# Shaping a nanobody against a THAP4-like β-barrel protein

The target is a THAP4-like heme-binding β-barrel domain-containing protein from Comamonadaceae, possibly just one domain of it: MDADQLAVAVPGLKRVARPARLAGGLAGLWRGDAVDVAGQHFEPTFFVAGGQLRRVEYAAVTTAADDHGTAAFAALLDWGRRAWGRERLVRDVGSLQASEIASWTVADDLDVYLQRAQTPREASVRLVYKLRQLKDGSEL

The starting binder is a 116-residue nanobody: QLQLVESGGGLVQAGGSMRLSCAASGSVSFIRSGWHRQAPGKQRELVAAIGRRSTNYDDSVKGRFTISRDNTKNTVYLQMNSLKVEDTAVYYCARWGLLRLPEPYWGQGTQVTVSS

The target's site offers aromatic and aliphatic side chains on helices (Trp79, Trp84) and strands (Val37, Tyr58, Val106, Leu127, Tyr129). Its loops carry the acidic Asp108, Asp109, Asp136 and Glu139. Numbering runs sequentially along each chain and follows no antibody scheme.

All structures and binding effects here are computed, not measured, and may be mistaken. Each design is compared with the running best, initially the starting nanobody, which cannot be placed on the target with confidence.

## The CDR3 and CDR1 loops

The first design combines Leu98Val, Leu101Arg and Pro102Tyr in CDR3. Between this variant and the running best, the better predicted binder is the running best. The mutations shorten one hydrophobic side chain, give another position a charge and remove a backbone constraint. Neither design has a reliable placement, so contacts cannot explain the decline.

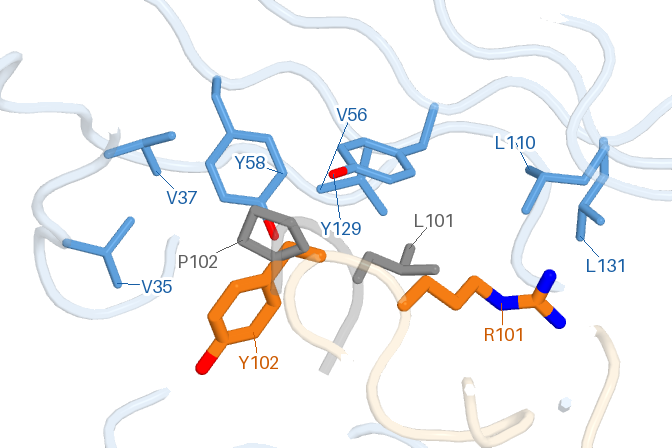
Pro102Tyr and Leu101Arg, with old side chains in gray, new ones in orange and target residues, including Val37, Tyr58 and Tyr129, in blue. In every panel, a dashed line is a polar contact in that particular model; the discussion ignores those that don't recur across predictions.

If Arg32Tyr is introduced into CDR1, binding is expected to stay about the same. An aromatic ring replaces a positive charge, but the binder's placement remains uncertain, and it keeps Arg32.

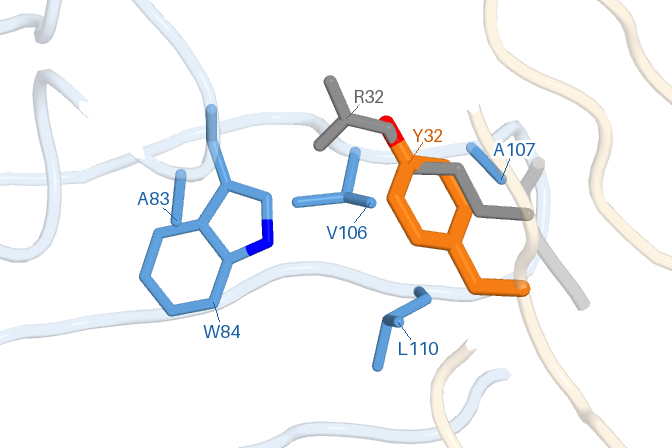
Arg32Tyr with target residues Trp84, Val106 and Leu110.

Checked in silico, Glu103Thr in CDR3 looks like a wash. The short threonine only grazes the target's Val37 and Trp79, and the original glutamate has no dependable contacts for comparison. The mutation is not kept.

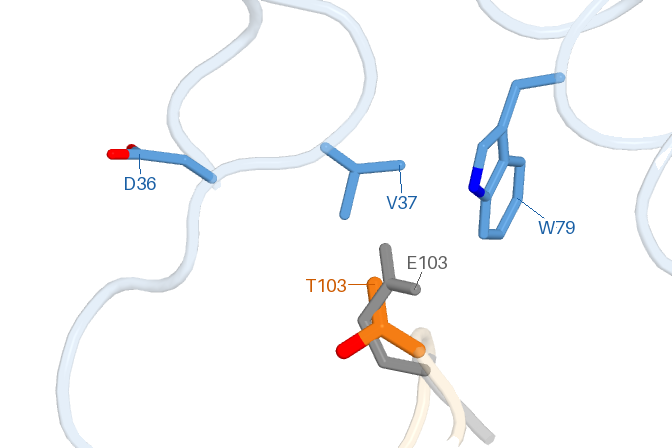
Glu103Thr with target residues Asp36, Val37 and Trp79.

After Ser29Asn in CDR1, predicted binding improves. The asparagine makes no consistent contact with the target, so direct interactions do not explain the gain. This design becomes the running best, and its modelled placement is definite enough to read contacts from.

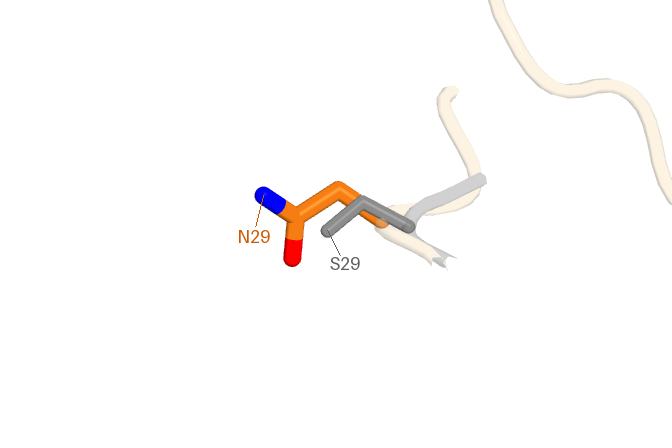
Ser29Asn, with no target residue close enough to be drawn.

The Leu99Asp mutation in CDR3 seems to do nothing to predicted binding. Leucine rests against the target's Met1 and Ala9, whereas aspartate merely brushes Ala9 and Val10. Binder Leu98 leaves target Leu131, while framework Leu46 meets target Trp84, so losses and gains may cancel. The running best stands.

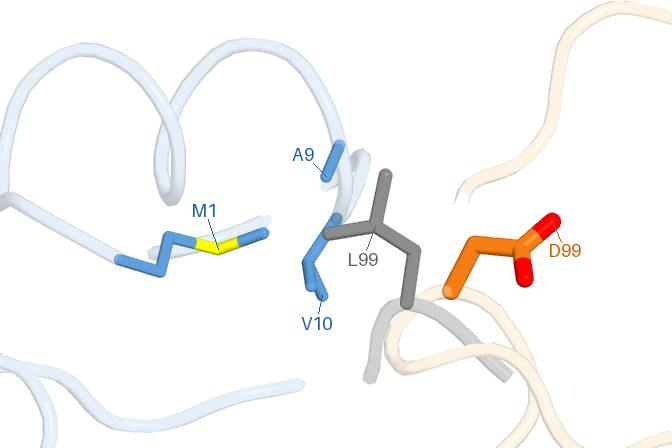
Leu99Asp with target residues Met1, Ala9 and Val10.

Next comes Glu103Tyr, and of the two designs the running best is predicted to bind better. The glutamate lies against the target's Trp79 and hydrogen-bonds to it; with tyrosine, the binder's placement becomes uncertain. A carboxylate is a good partner for an indole NH, and that pairing may help anchor CDR3.

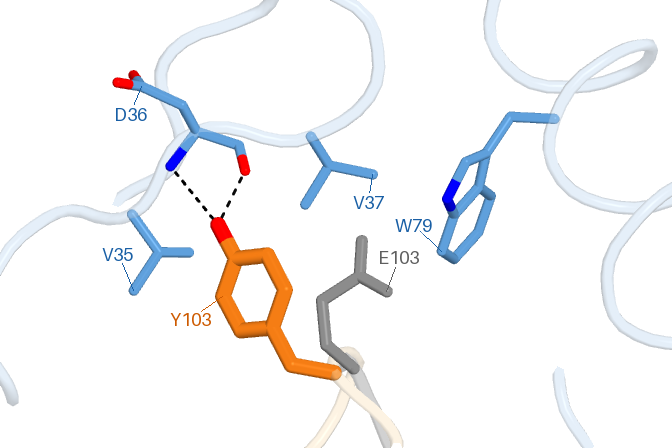
Glu103Tyr with target residues Val35, Asp36, Val37 and Trp79.

## CDR2 and the target's acidic loops

If Ala49Val and Arg53Ser in CDR2 are introduced along with Leu99Asp, binding is expected to weaken. Valine just reaches target Val106, where alanine has no steady contact. Serine keeps the arginine's backbone hydrogen bond to target Asp108 and also bonds through its side chain. The packing of binder Leu99 is again lost, as is that of Leu98 against target Leu131. No single mutation can be blamed, and the set is dropped.

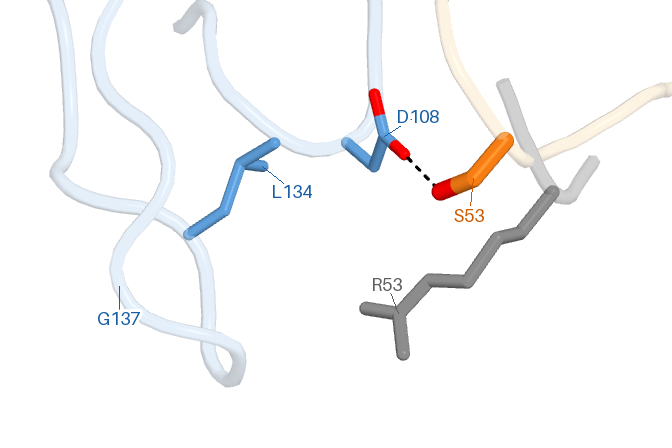
Arg53Ser with target residues Asp108, Leu134 and Gly137.

In silico, Gly51Ala in CDR2 looks like an even trade. Glycine skims target Asp108, while the added methyl group settles against target Ala107. Binder Ile31 moves from target Leu110 to Ala107, and binder Glu103 loses its packing against target Trp79. Contacts seem to be redistributed without benefit, and the running best is unchanged.

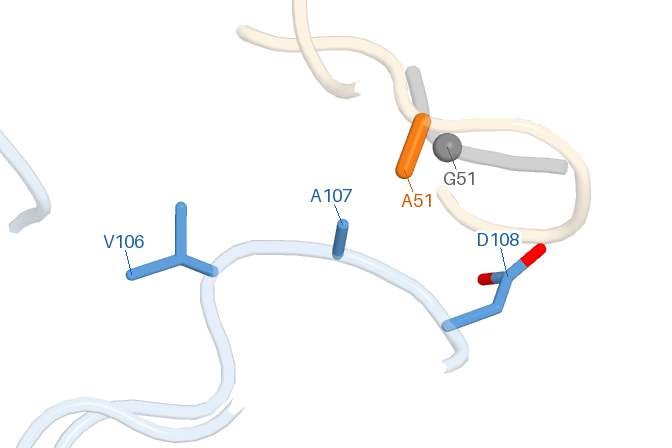
Gly51Ala with target residues Val106, Ala107 and Asp108.

After Arg52Ile in CDR2, predicted binding deteriorates sharply. The arginine's backbone hydrogen-bonds to target Asp108, and the variant can no longer be placed reliably. Isoleucine has the same backbone groups, so the side chain is the likely cause: a branched hydrocarbon probably suits this acidic loop much less than a flexible, positive residue does.

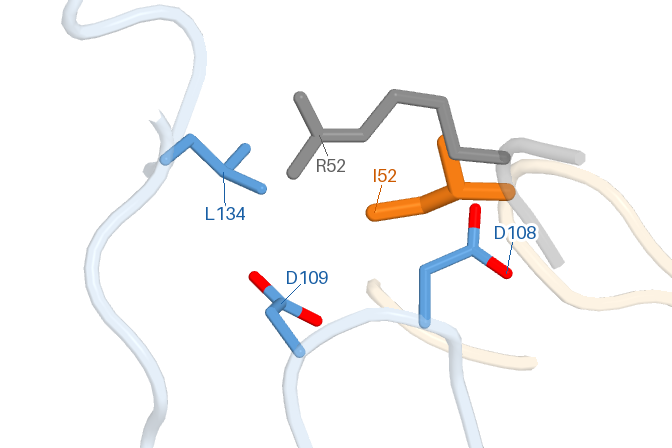
Arg52Ile with target residues Asp108, Asp109 and Leu134.

Combining Arg32Ala, Gly51Ala and Leu99Asp seems to help predicted binding greatly. Binder Arg32 lies against target Trp84 and Val106 and bonds to the latter's backbone; alanine only brushes Trp84 and Leu110. Binder Ala51 lightly touches target Ala107, Asp109 and Leu110, and Asp99 trades the leucine's packing for glancing contact with target Ala9, Val10 and Pro11.

The whole binder also shifts. Its Asn29 now meets target Met1 and Ala9, and its Ile31 reaches target Leu131, which binder Leu98 leaves. Binder Arg53 gives up its backbone bond to target Asp108. Removing the bulky Arg32 may allow a better seating, but Arg32Ala is never tried alone, so the credit belongs to the combination. All three mutations join Ser29Asn in the running best.

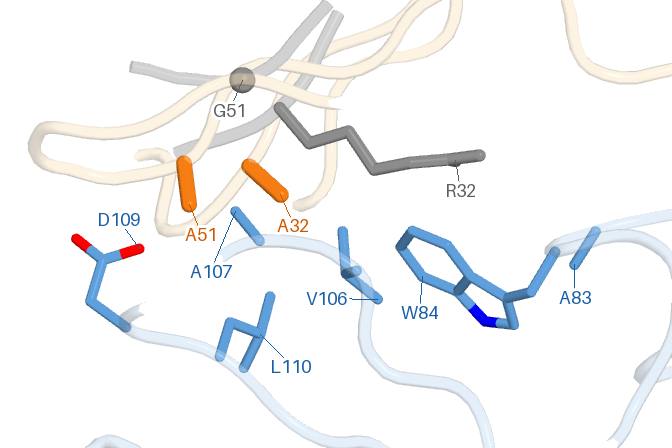
Arg32Ala and Gly51Ala with target residues Trp84, Val106, Ala107, Asp109 and Leu110.

Between the Arg53Lys variant and this running best, neither is predicted to bind better. Lysine reproduces the arginine's contacts with the target: a backbone hydrogen bond to Asp109, packing against Leu134, a salt bridge with Asp136 and a hydrogen bond to Ser138. Both side chains are long and positive, and arginine stays.

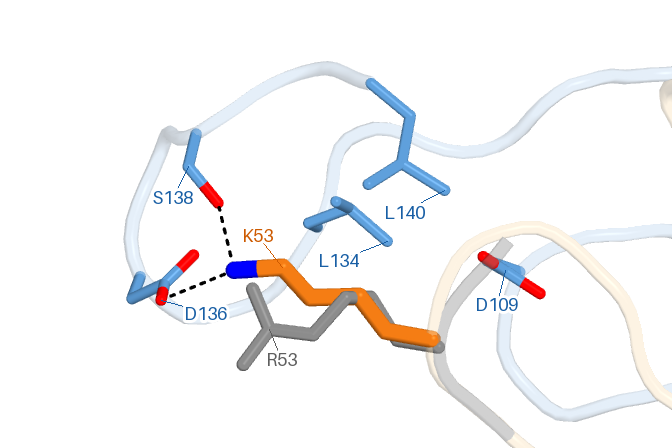
Arg53Lys with target residues Asp109, Leu134, Asp136 and Ser138.

If Arg53Gly is introduced instead, binding is again expected to stay about the same. The backbone bond to target Asp109 survives, but the side-chain contacts vanish, and binder Ser54 loses its bond to the Asp109 backbone. A salt bridge can look persuasive yet contribute little, perhaps because ordering and desolvating the partners costs as much as pairing them returns. Arginine is retained.

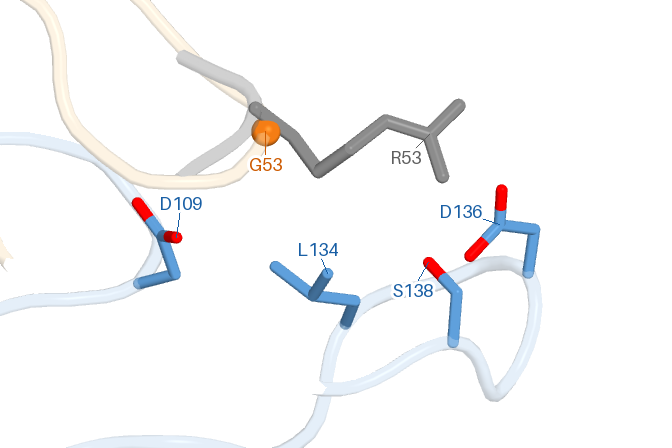
Arg53Gly with target residues Asp109, Leu134, Asp136 and Ser138.

## The target's strands and the helix bearing Trp79

Checked in silico on the current running best, Glu103Tyr looks like a downgrade. Tyrosine lies against target Asp36, Val37 and Trp79 and bonds to the Asp36 backbone, but the glutamate's hydrogen bond to Trp79 is gone. In CDR2, Arg52 loses target Leu134, and Asn56 loses its bond to the backbone of target Val106. Since threonine is tolerated here in the starting design, the trouble may be the ring's bulk disturbing the wider fit, beyond the missing bond.

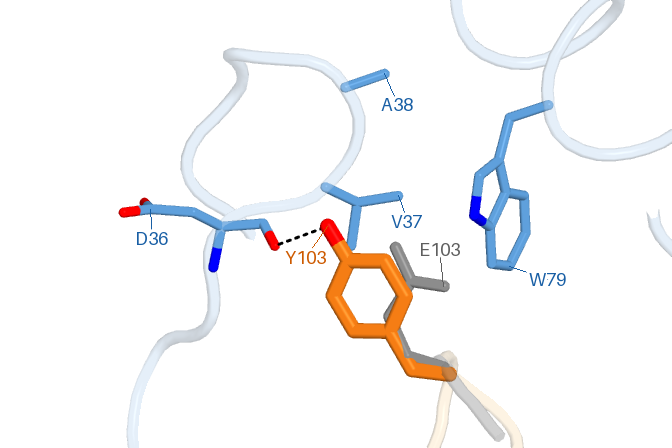
Glu103Tyr with target residues Asp36, Val37, Ala38 and Trp79.

After Asn29Ile, Pro102Phe and Glu103Val together, predicted binding deteriorates steeply. Isoleucine keeps the asparagine's contacts with target Met1 and Ala9. Proline nestles among target Val35, Val37, Tyr58, Trp79, Leu127 and Tyr129, with a backbone bond to Tyr129. Phenylalanine reaches target Phe42 and Leu76 but loses Trp79 and Tyr129, while binder Leu101 takes over the backbone bond and meets target Val56. Valine loses the glutamate's hold on Trp79. The CDR3 changes look the likelier cause, though none is isolated.

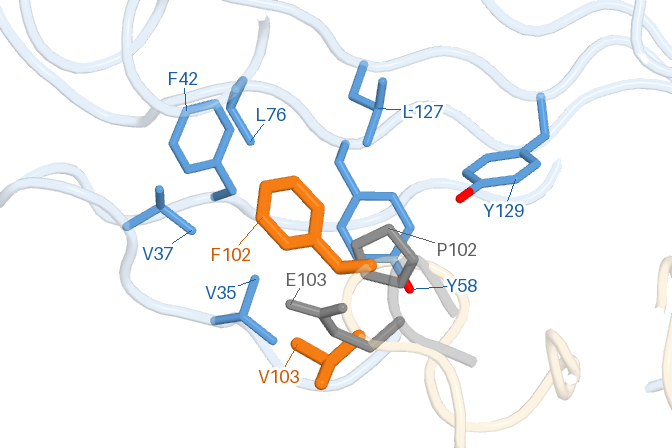
Pro102Phe and Glu103Val with target residues including Phe42, Tyr58, Leu76 and Tyr129.

The Ala49Val mutation, this time alone, seems to help predicted binding. Alanine scarcely reaches target Val106, whereas valine sits against it. This hydrophobic contact apparently outweighs the packing lost between binder Arg52 and target Asp109 and Leu134, and between binder Leu101 and target Tyr58. Its earlier appearance in a poorer design came with other mutations and a different seating. Here it is kept.

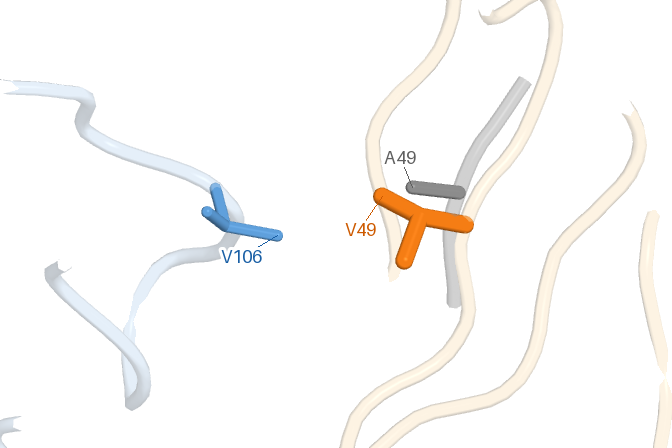
Ala49Val with target residue Val106.

## The whole interface

The best design overall carries Ser29Asn, Arg32Ala, Ala49Val, Gly51Ala and Leu99Asp. It is predicted to bind far better than the start, with a confidently modelled interface.

Its sequence is: QLQLVESGGGLVQAGGSMRLSCAASGSVNFIASGWHRQAPGKQRELVAVIARRSTNYDDSVKGRFTISRDNTKNTVYLQMNSLKVEDTAVYYCARWGLDRLPEPYWGQGTQVTVSS

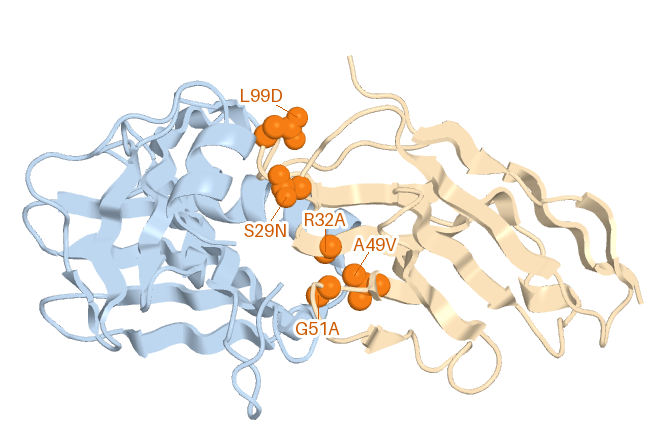
The final complex, with the target in pale blue, the binder in pale orange and side chains that differ from the start as orange spheres.

On the target's hydrophobic surface, the predictions favor close-fitting nonpolar groups. Binder Pro102 sits among target Tyr58, Trp79 and Tyr129, supported by binder Leu101 and Leu98, while Glu103 hydrogen-bonds to target Trp79. Binder Val49 covers target Val106. Binder Leu46 and Trp96 meet target Trp84, and Ile31 meets target Tyr129 and Leu131, though no mutation tests them.

At the acidic loops, the predictions favor binder Arg52, which forms salt bridges with target Asp109 and Glu139 despite the target's nearby Arg54. Binder position 53 seems to need little beyond its backbone. Elsewhere on the binder, they favor Asn29, and small residues at 32 and 51 in combination with Asp99.

The changes they disfavor are isoleucine at binder position 52, tyrosine at 103, and combinations that replace Pro102 with a large aromatic residue.